# Antibody Fv swaps against a barstar domain protein

Target, a barstar (barnase inhibitor) domain-containing protein from Cyanobacteriota: MEQITAQPGTKVFYLDGKKINSKQTFLKQAAEAMEIPTYFGANWDAFDECITDLTWCPAQRYVILYNHADIFAQAEPTQYQIALDILNSAKEYWEANHIPLKFLVINK

Starting Fv: VH: QITLKESGPTLVKPTQTLTLTCTFSGFSLSTRRIYFSWIRQPPGKALEWLALIMDNDQKFNNPSLKSRLTVTKDTSKNQVVLTMTNMDPVDTATYYCARENLNLYFDYWGQGTLVTVSS VL: DIQMTQSPSSLSTSVGDRVTITCRASQGIGNNVAWYQQKPGKAPKLLIYEASNLQSGVASRFSGSGSGTDFTFTISSLQPEDVATYFCQQSSYNSTTFGQGTKLEIK

Predicted starting complex, target first:
């Protein structure tokens, strides 16, 4: 994992899944990791807008590392799936803009 | 103009399977971030959420109804279908289909269809 | 499951009055509350989402507030067309749940 962050121009966002068991805790951890501006509304629409903006942390590529994702997935499966939909759409958005975004889900 | 309309039988007998169809107009079922639910309301009682189908075909059922529920969609027909097995008189209710966003708020509802379960 | 408890169950008041309806969640749900209006024989209509945001096309006399477990819905000046049943809804946890409703009438 640490070797992914060695490339120049890469921004790495770390989501500590041990702290994430709900929509609210996911959005809190994501906002902290991505340094989202303080006006961030704690809802999925706001997160969707922020993850496809990222003008406050420009990069040549983005990597999202999400460990222990099974905790959220087991606690709130519907909300977890919404989070994954947003992340998948952000990947497609950035690829269409020629900036790779990868997200890596690690269940350990 | 976005509209939803439920169709199907208004009277079913106990043990029968109910099939309801929701037909949409004014938008495509393939629209991202748009989800669909079935919700029912027994006469004079609170709304009860039944099932959700997401834009990517992920499905979630109300666990209190176990495996009685099946939701499918046909994007070519702009339709979402609810199937509910082993109907009982306590399942008598007005059944709604509703559109929701990814925050799970229901911004458009069908007019509802009353389904009566009796012998 | 998250229980949503509304108060009062019914309310009768006069045109022009301020109306307040409360909803309490059985555990913390952040701002993940919506409020709906349902007229007899009709489907619910979304009025407020995310506890305090007014849905497009909804009159400004409707408002909402609260976070955590305690939420308030307000009609600043009751109009005759506001006769309806009002429901809260939580969307924070896996299964959506609704309050039992508040029937609002004009005396």
């Amino acid at each position: 994992m640490e070797q992914i962050t060695a490339q120049p121009g890469t921004k790495v966002f770390y989501l500590d899944g041990k702290k994430i068991n709900s929509k609210q805790t996911f959005l809190k951890q994501a906002a902290e990791a991505m340094e989202i501006p303080t006006y961030f509304g704690a809802n999925w629409d706001a997160f969707d807008e922020c993850i496809t903006d990222l003008t406050w942390c420009p990069a040549q590529r983005y990597v999202i590392l999400y460990n222990h994702a099974d905790i959220f997935a087991q606690a709130e499966p519907t909300q977890y799936q919404i989070a994954l939909d947003i992340l998948n759409s952000a990947k497609e958005y950035w690829e269409a803009n020629h900036i790779p975004l990868k997200f890596l889900v690690i269940n350990k | 103009q976005i509209t939803l309309k439920e169709s199907g039988p208004t009277l079913v007998k106990p043990t029968q399977t109910l099939t309801l169809t929701c037909t949409f107009s004014g938008f495509s079922l393939s629209t991202r971030r748009i989800y669909f639910s079935w919700i029912r309301q027994p006469p004079g009682k609170a709304l009860e959420w039944l099932a959700l189908i997401m834009d990517n075909d992920q499905k979630f059922n109300n666990p209190s109804l176990k495996s009685r529920l099946t939701v499918t969609k046909d994007t070519s027909k702009n339709q979402v279908v609810l199937t509910m097995t082993n109907m009982d008189p306590v399942d008598t209710a007005t059944y709604y289909c509703a559109r929701e966003n990814l925050n799970l708020y229901f911004d458009y509802w069908g007019q509802g269809t009353l389904v009566t379960v009796s012998s | 499951d998250i229980q949503m408890t509304q108060s009062p169950s019914s309310l009768s008041t006069s045109v022009g009055d301020r109306v307040t309806i409360t909803c309490r969640a059985s555990q913390g749900i952040g701002n993940n509350v919506a409020w709906y209006q349902q007229k007899p024989g009709k489907a619910p209509k979304l009025l407020i989402y995310e506890a305090s945001n007014l849905q497009s096309g909804v009159a400004s006399r409707f408002s909402g507030s609260g976070s955590g477990t305690d939420f308030t819905f307000t009609i600043s000046s009751l109009q005759p067309e506001d006769v309806a049943t009002y429901f809260c809804q939580q969307s924070s946890y896996n299964s959506t749940t609704f309050g039992q409703g508040t029937k609002l009438e004009i005396k």

HC and LC mark the binder's heavy and light chains, each numbered sequentially rather than by an antibody scheme. All structures and binding effects here are computed, and none is measured.

The site is mostly helical. The HC loops cover hydrophobic target residues W44, I82 and I86, bordered by acidic D45, D48 and D85. The LC loops meet a polar flank that includes target K23, Q24, E76 and Q79. Each mutant is built on and compared with the template, the best design so far, initially the starting Fv.

1. G to Y at LC position 30. The mutant is predicted to bind more tightly. Glycine in this CDR-L1 position only grazes target Q24, whereas tyrosine rests against it and hydrogen-bonds to target S22, plausibly filling unused space. LC N32 also moves its hydrogen bond from target K23 to Q24. This becomes the template.

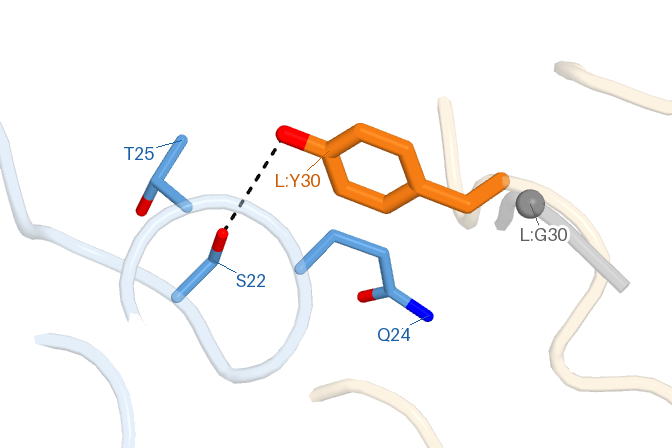
G (gray) to Y (orange) at LC position 30, with target S22, Q24 and T25 in blue. Only one of the repeated predictions is pictured each time, with dashes for its possible hydrogen bonds; some don't hold up in repeat predictions, and the text doesn't count them.

2. N to M at LC position 94. The predicted effect is negative. In the template, this CDR-L3 asparagine lies against target P77, while methionine finds no lasting partner. The longer, nonpolar side chain may fit this edge poorly. The template stays.

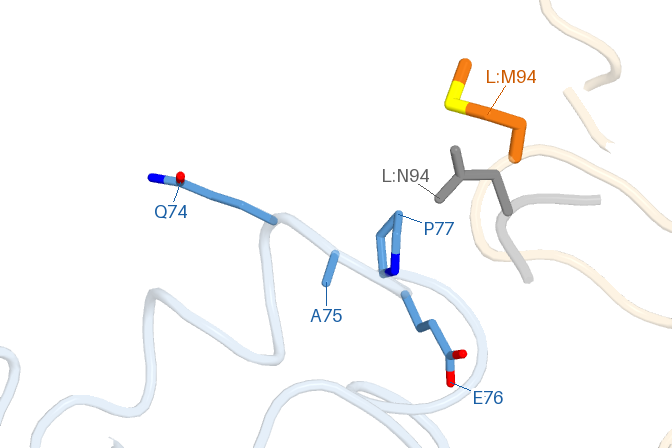
N to M at LC position 94, with target Q74, A75, E76 and P77.

3. Y to H at HC position 35 and N to L at LC position 94. By the model, this mutant is far less likely to bind. The swaps replace a CDR-H1 contact with target I82 and the CDR-L3 contact with target P77. No reliable binding geometry emerges, and neither swap can be singled out. Both are dropped.

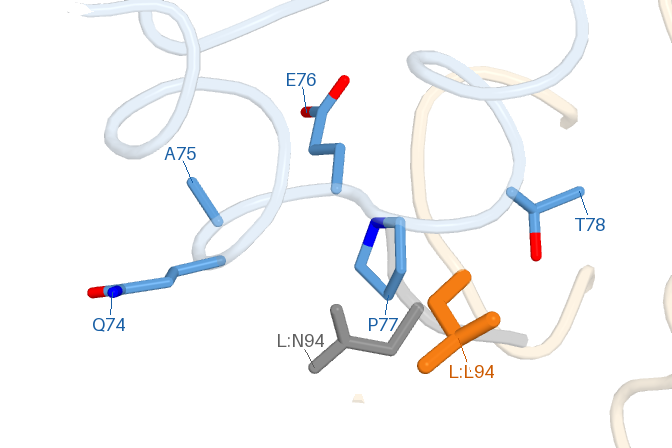
N to L at LC position 94, with target Q74 through T78.

4. L to H at HC position 104 and Y to H at LC position 30. Predicted binding is much weaker. The CDR-H3 leucine sits against target I82, and the tyrosine against target S22 and Q24. Polar histidine may be a poor partner for isoleucine, but the complex is too uncertain to interpret and the swaps are not separated. Neither is kept.

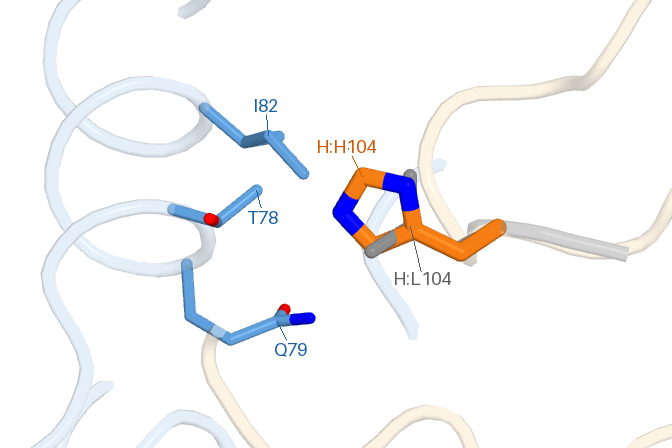
L to H at HC position 104, with target T78, Q79 and I82.

5. L to A at HC position 102. Predicted binding is about unchanged. Leucine in CDR-H3 touches target W44 and D45; alanine keeps W44, and HC R33 gains contact with target D85. The full bulk of leucine seems dispensable, though the template retains it.

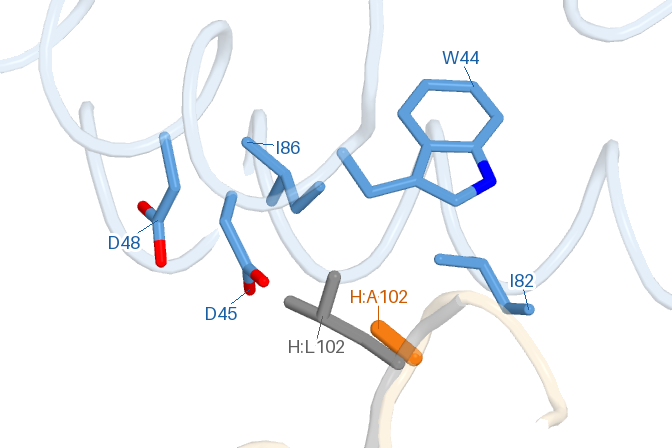
L to A at HC position 102, with target W44, D45, D48, I82 and I86.

6. Y to F at LC position 93. The predicted effect is neutral. The CDR-L3 tyrosine leans on target E76, while phenylalanine only brushes target A75 and E76, and LC N31 gains a hydrogen bond to target Q24. The hydroxyl appears to matter little overall. The template stays.

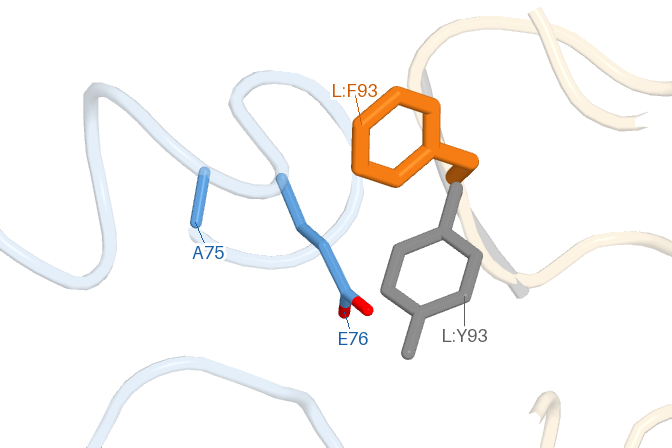
Y to F at LC position 93, with target A75 and E76.

7. R to E at HC position 33. The predicted effect is strongly negative. This CDR-H1 arginine forms salt bridges with target D48 and D85, touches I86 and hydrogen-bonds to S89. The mutant cannot be placed with confidence, but repulsion between glutamate and those aspartates is a likely cause. The swap is dropped.

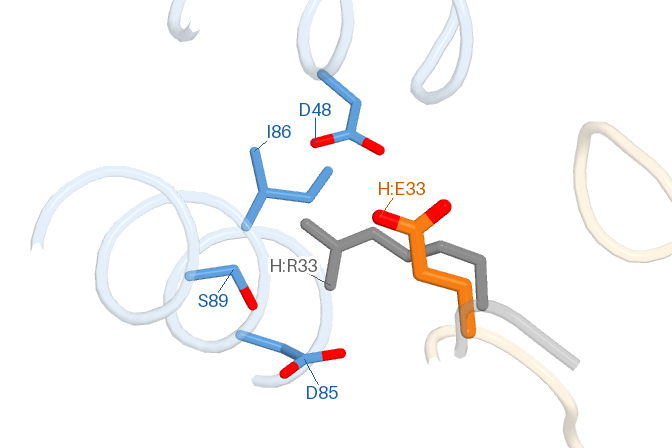
R to E at HC position 33, with the mutant laid onto the earlier design's pose beside target D48, D85, I86 and S89.

8. L to V at HC position 102. The mutant is about as likely to bind as the template, by the model. Valine keeps leucine's contacts with target W44 and D45. As with alanine, a smaller nonpolar side chain seems sufficient. Leucine stays.

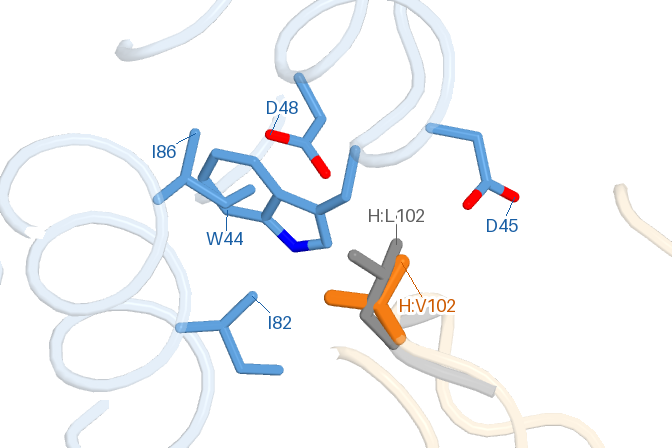
L to V at HC position 102, with target W44, D45, D48, I82 and I86.

9. F to Q at HC position 60 and Y to S at LC position 30. This mutant is predicted to bind more weakly. The CDR-H2 phenylalanine spans target P77, T78 and Q81, but glutamine reaches only T78. Serine loses the bond to target S22 and scarcely meets Q24, while LC N32 regains target K23. Losing either ring could account for the decline, and both stay in the template.

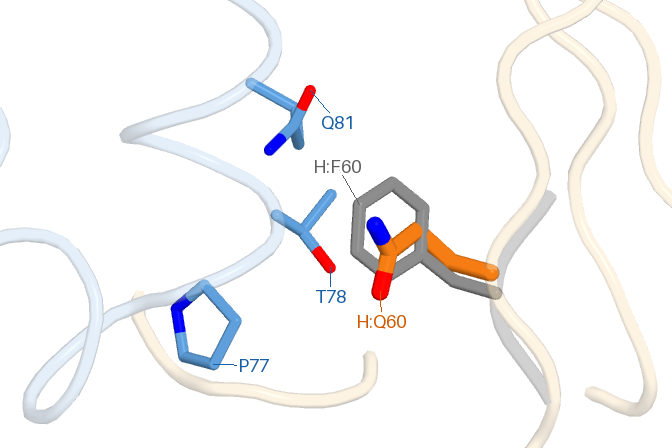
F to Q at HC position 60, with target P77, T78 and Q81.

10. Y to H at HC position 35 and Y to S at LC position 30. Binding is far less likely, by the model. Histidine does not maintain tyrosine's contact with target I82. Serine touches target Q24 but misses S22, and LC N32 switches from target Q24 to K23. Both mutants with HC H35 fare badly, although neither isolates it. The template stays.

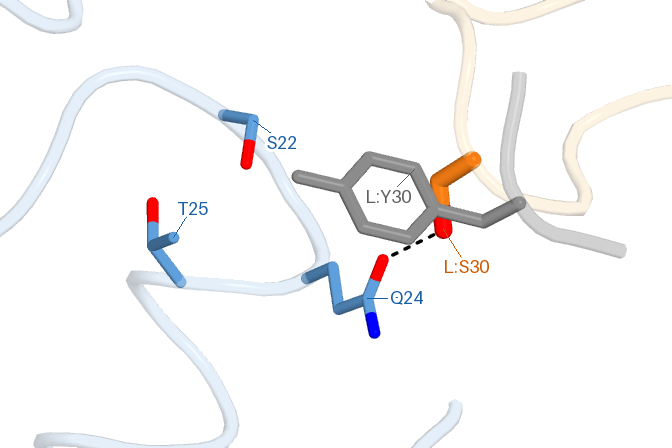
Y to S at LC position 30, with target S22, Q24 and T25.

11. Y to T at HC position 35. The mutant is predicted to bind much more weakly. Replacing the ring that meets target I82 is enough by itself to leave no dependable modelled complex. Together with the histidine mutants, this suggests that the position needs a large, fairly hydrophobic ring. Tyrosine stays.

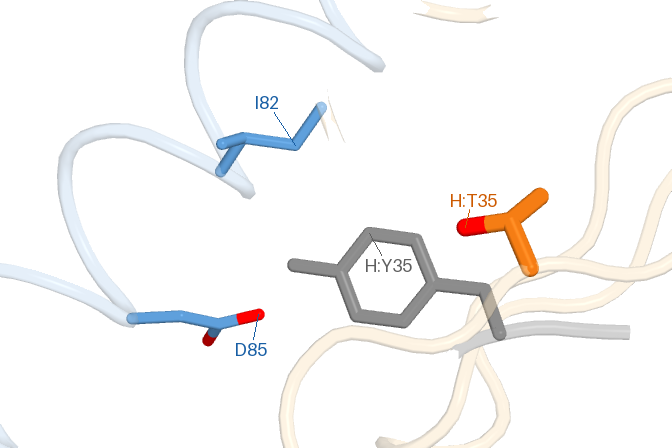
Y to T at HC position 35, with target I82 and D85.

12. Y to G at LC position 30 and N to P at LC position 94. The predicted effect is large and negative. Glycine undoes mutant 1, giving up target S22 and most contact with Q24. Proline meets target T78 instead of P77, and HC F60 also loses P77. Proline may reshape CDR-L3, but its share is not isolated. Neither swap is kept.

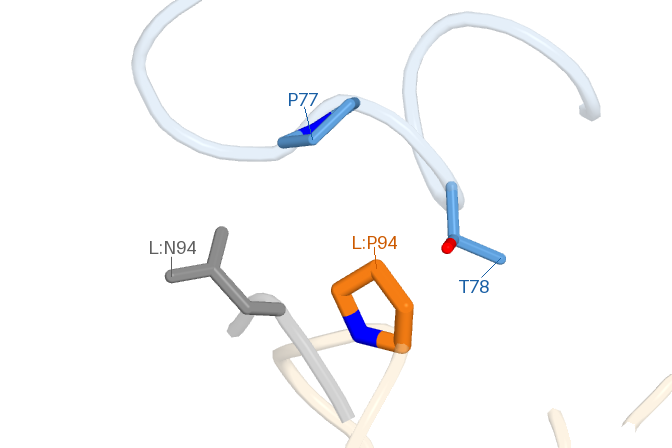
N to P at LC position 94, with the old binder laid onto the new pose beside target P77 and T78.

13. F to W at HC position 60 and Y to R at LC position 30. By the model, the mutant is much less likely to bind. The old rings cover target P77, T78 and Q81, and target S22 and Q24, respectively. The new side chains have no trustworthy placement, so contacts cannot explain the loss. The template stays.

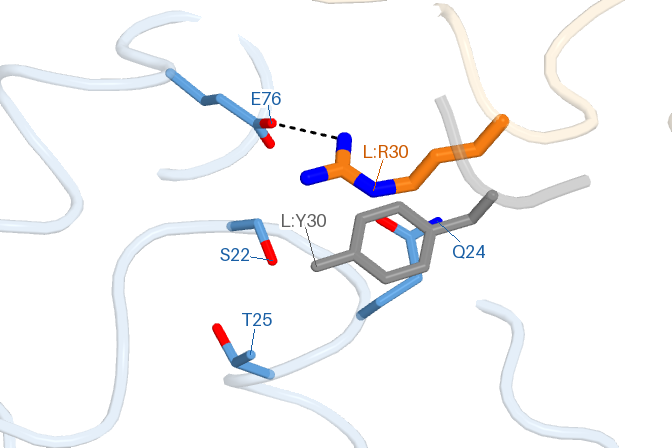
Y to R at LC position 30, with target S22, Q24, T25 and E76.

14. Y to K at LC position 30. Weaker binding is predicted. Lysine still lies along target Q24 but lacks the hydrogen bond to S22, and LC N32 loses its bond to Q24. Contacts also shift at HC R33 and HC L102. A flexible chain seems a poor substitute for the tyrosine ring, which stays.

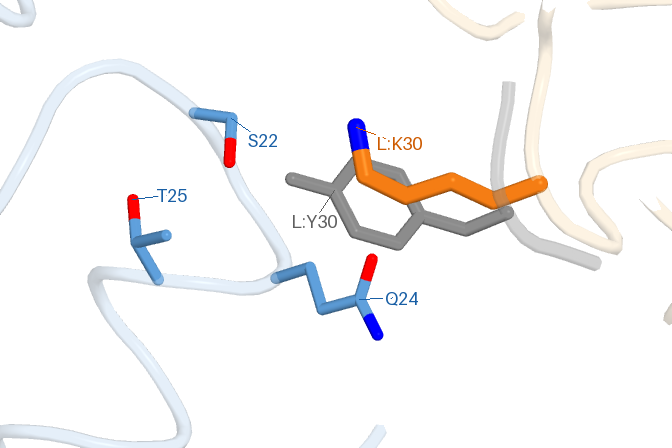
Y to K at LC position 30, with target S22, Q24 and T25.

15. R to L at HC position 33 and S to K at LC position 92. The predicted effect is positive. Leucine gives up arginine's polar bonds and settles against target D85, I86 and S89, while HC R32 takes over the salt bridge to target D48. In CDR-L3, lysine keeps the backbone hydrogen bond to target Q79 and adds a salt bridge to E76 and a hydrogen bond to Q24. LC Y30 loses target S22, and LC N32 returns to target K23. Neither swap can take sole credit, but the result suggests that mutant 7 suffers more from added negative charge than from losing arginine. This becomes the template.

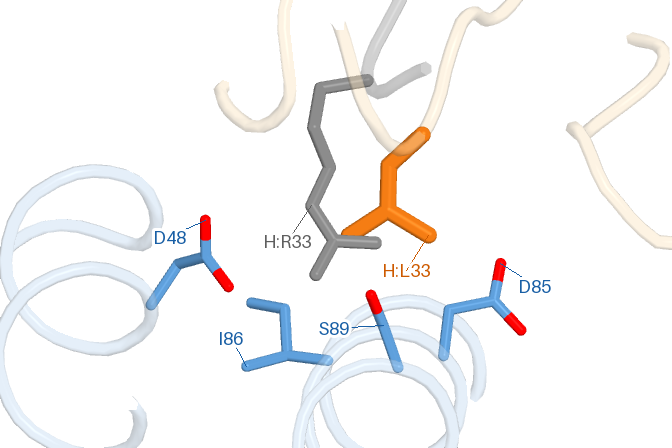
R to L at HC position 33, with target D48, D85, I86 and S89.

16. N to D at HC position 103. The mutant is predicted to bind more tightly. The CDR-H3 asparagine hydrogen-bonds to target K23, D45 and the W44 backbone. Aspartate forms a salt bridge with target K23, bonds to the backbone of W44 and D45, and nestles against N43 and W44. The lysine and backbone amides probably accommodate its charge despite the acidic surroundings. The swap is kept.

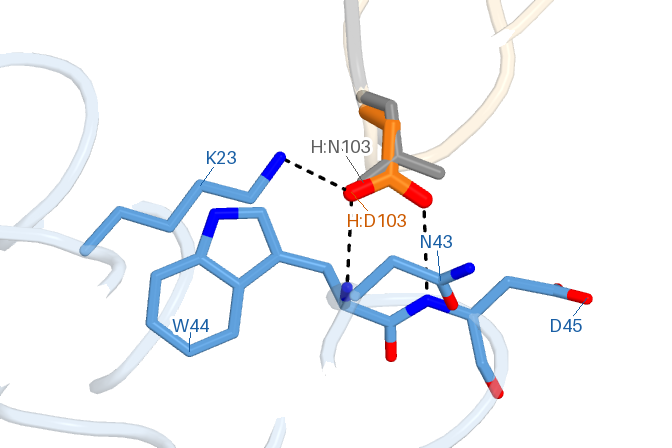
N to D at HC position 103, with target K23, N43, W44 and D45.

Mutant 16 is the best design, carrying HC L33, HC D103, LC Y30 and LC K92. Its interface is confidently modelled, and it is predicted to bind far more tightly than the starting Fv.

Final Fv: VH: QITLKESGPTLVKPTQTLTLTCTFSGFSLSTRLIYFSWIRQPPGKALEWLALIMDNDQKFNNPSLKSRLTVTKDTSKNQVVLTMTNMDPVDTATYYCARENLDLYFDYWGQGTLVTVSS VL: DIQMTQSPSSLSTSVGDRVTITCRASQGIYNNVAWYQQKPGKAPKLLIYEASNLQSGVASRFSGSGSGTDFTFTISSLQPEDVATYFCQQSKYNSTTFGQGTKLEIK

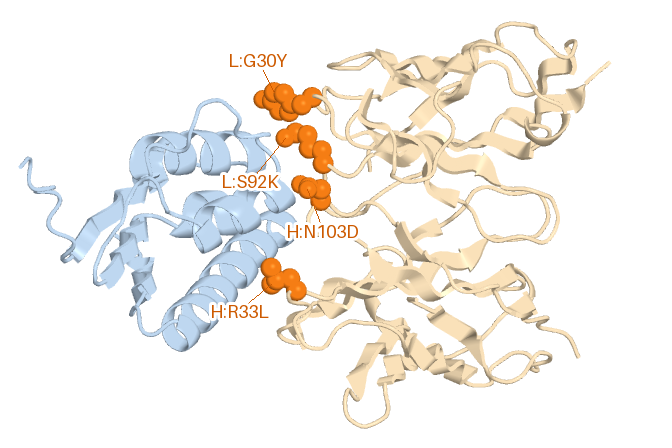
The final complex, with the target pale blue, the binder pale orange and side chains that differ from the start as orange spheres.

For this target, the predictions favor a nonpolar center with matched charges around it. HC Y35, M54 and L104 gather on target I82, with the clearest evidence for the tyrosine. Single swaps also support aspartate at HC 103 facing target K23, tyrosine at LC 30 against target Q24, and asparagine over methionine at LC 94 beside target P77. Support for HC F60 over target P77, HC L33 against target I86 and LC K92 near target E76 comes only from paired swaps.

HC 102 tolerates smaller nonpolar residues, and LC 93 tolerates phenylalanine. The predictions disfavor shrinking the ring at HC 35, replacing the tyrosine at LC 30, and placing negative charge at HC 33 beside target D48 and D85.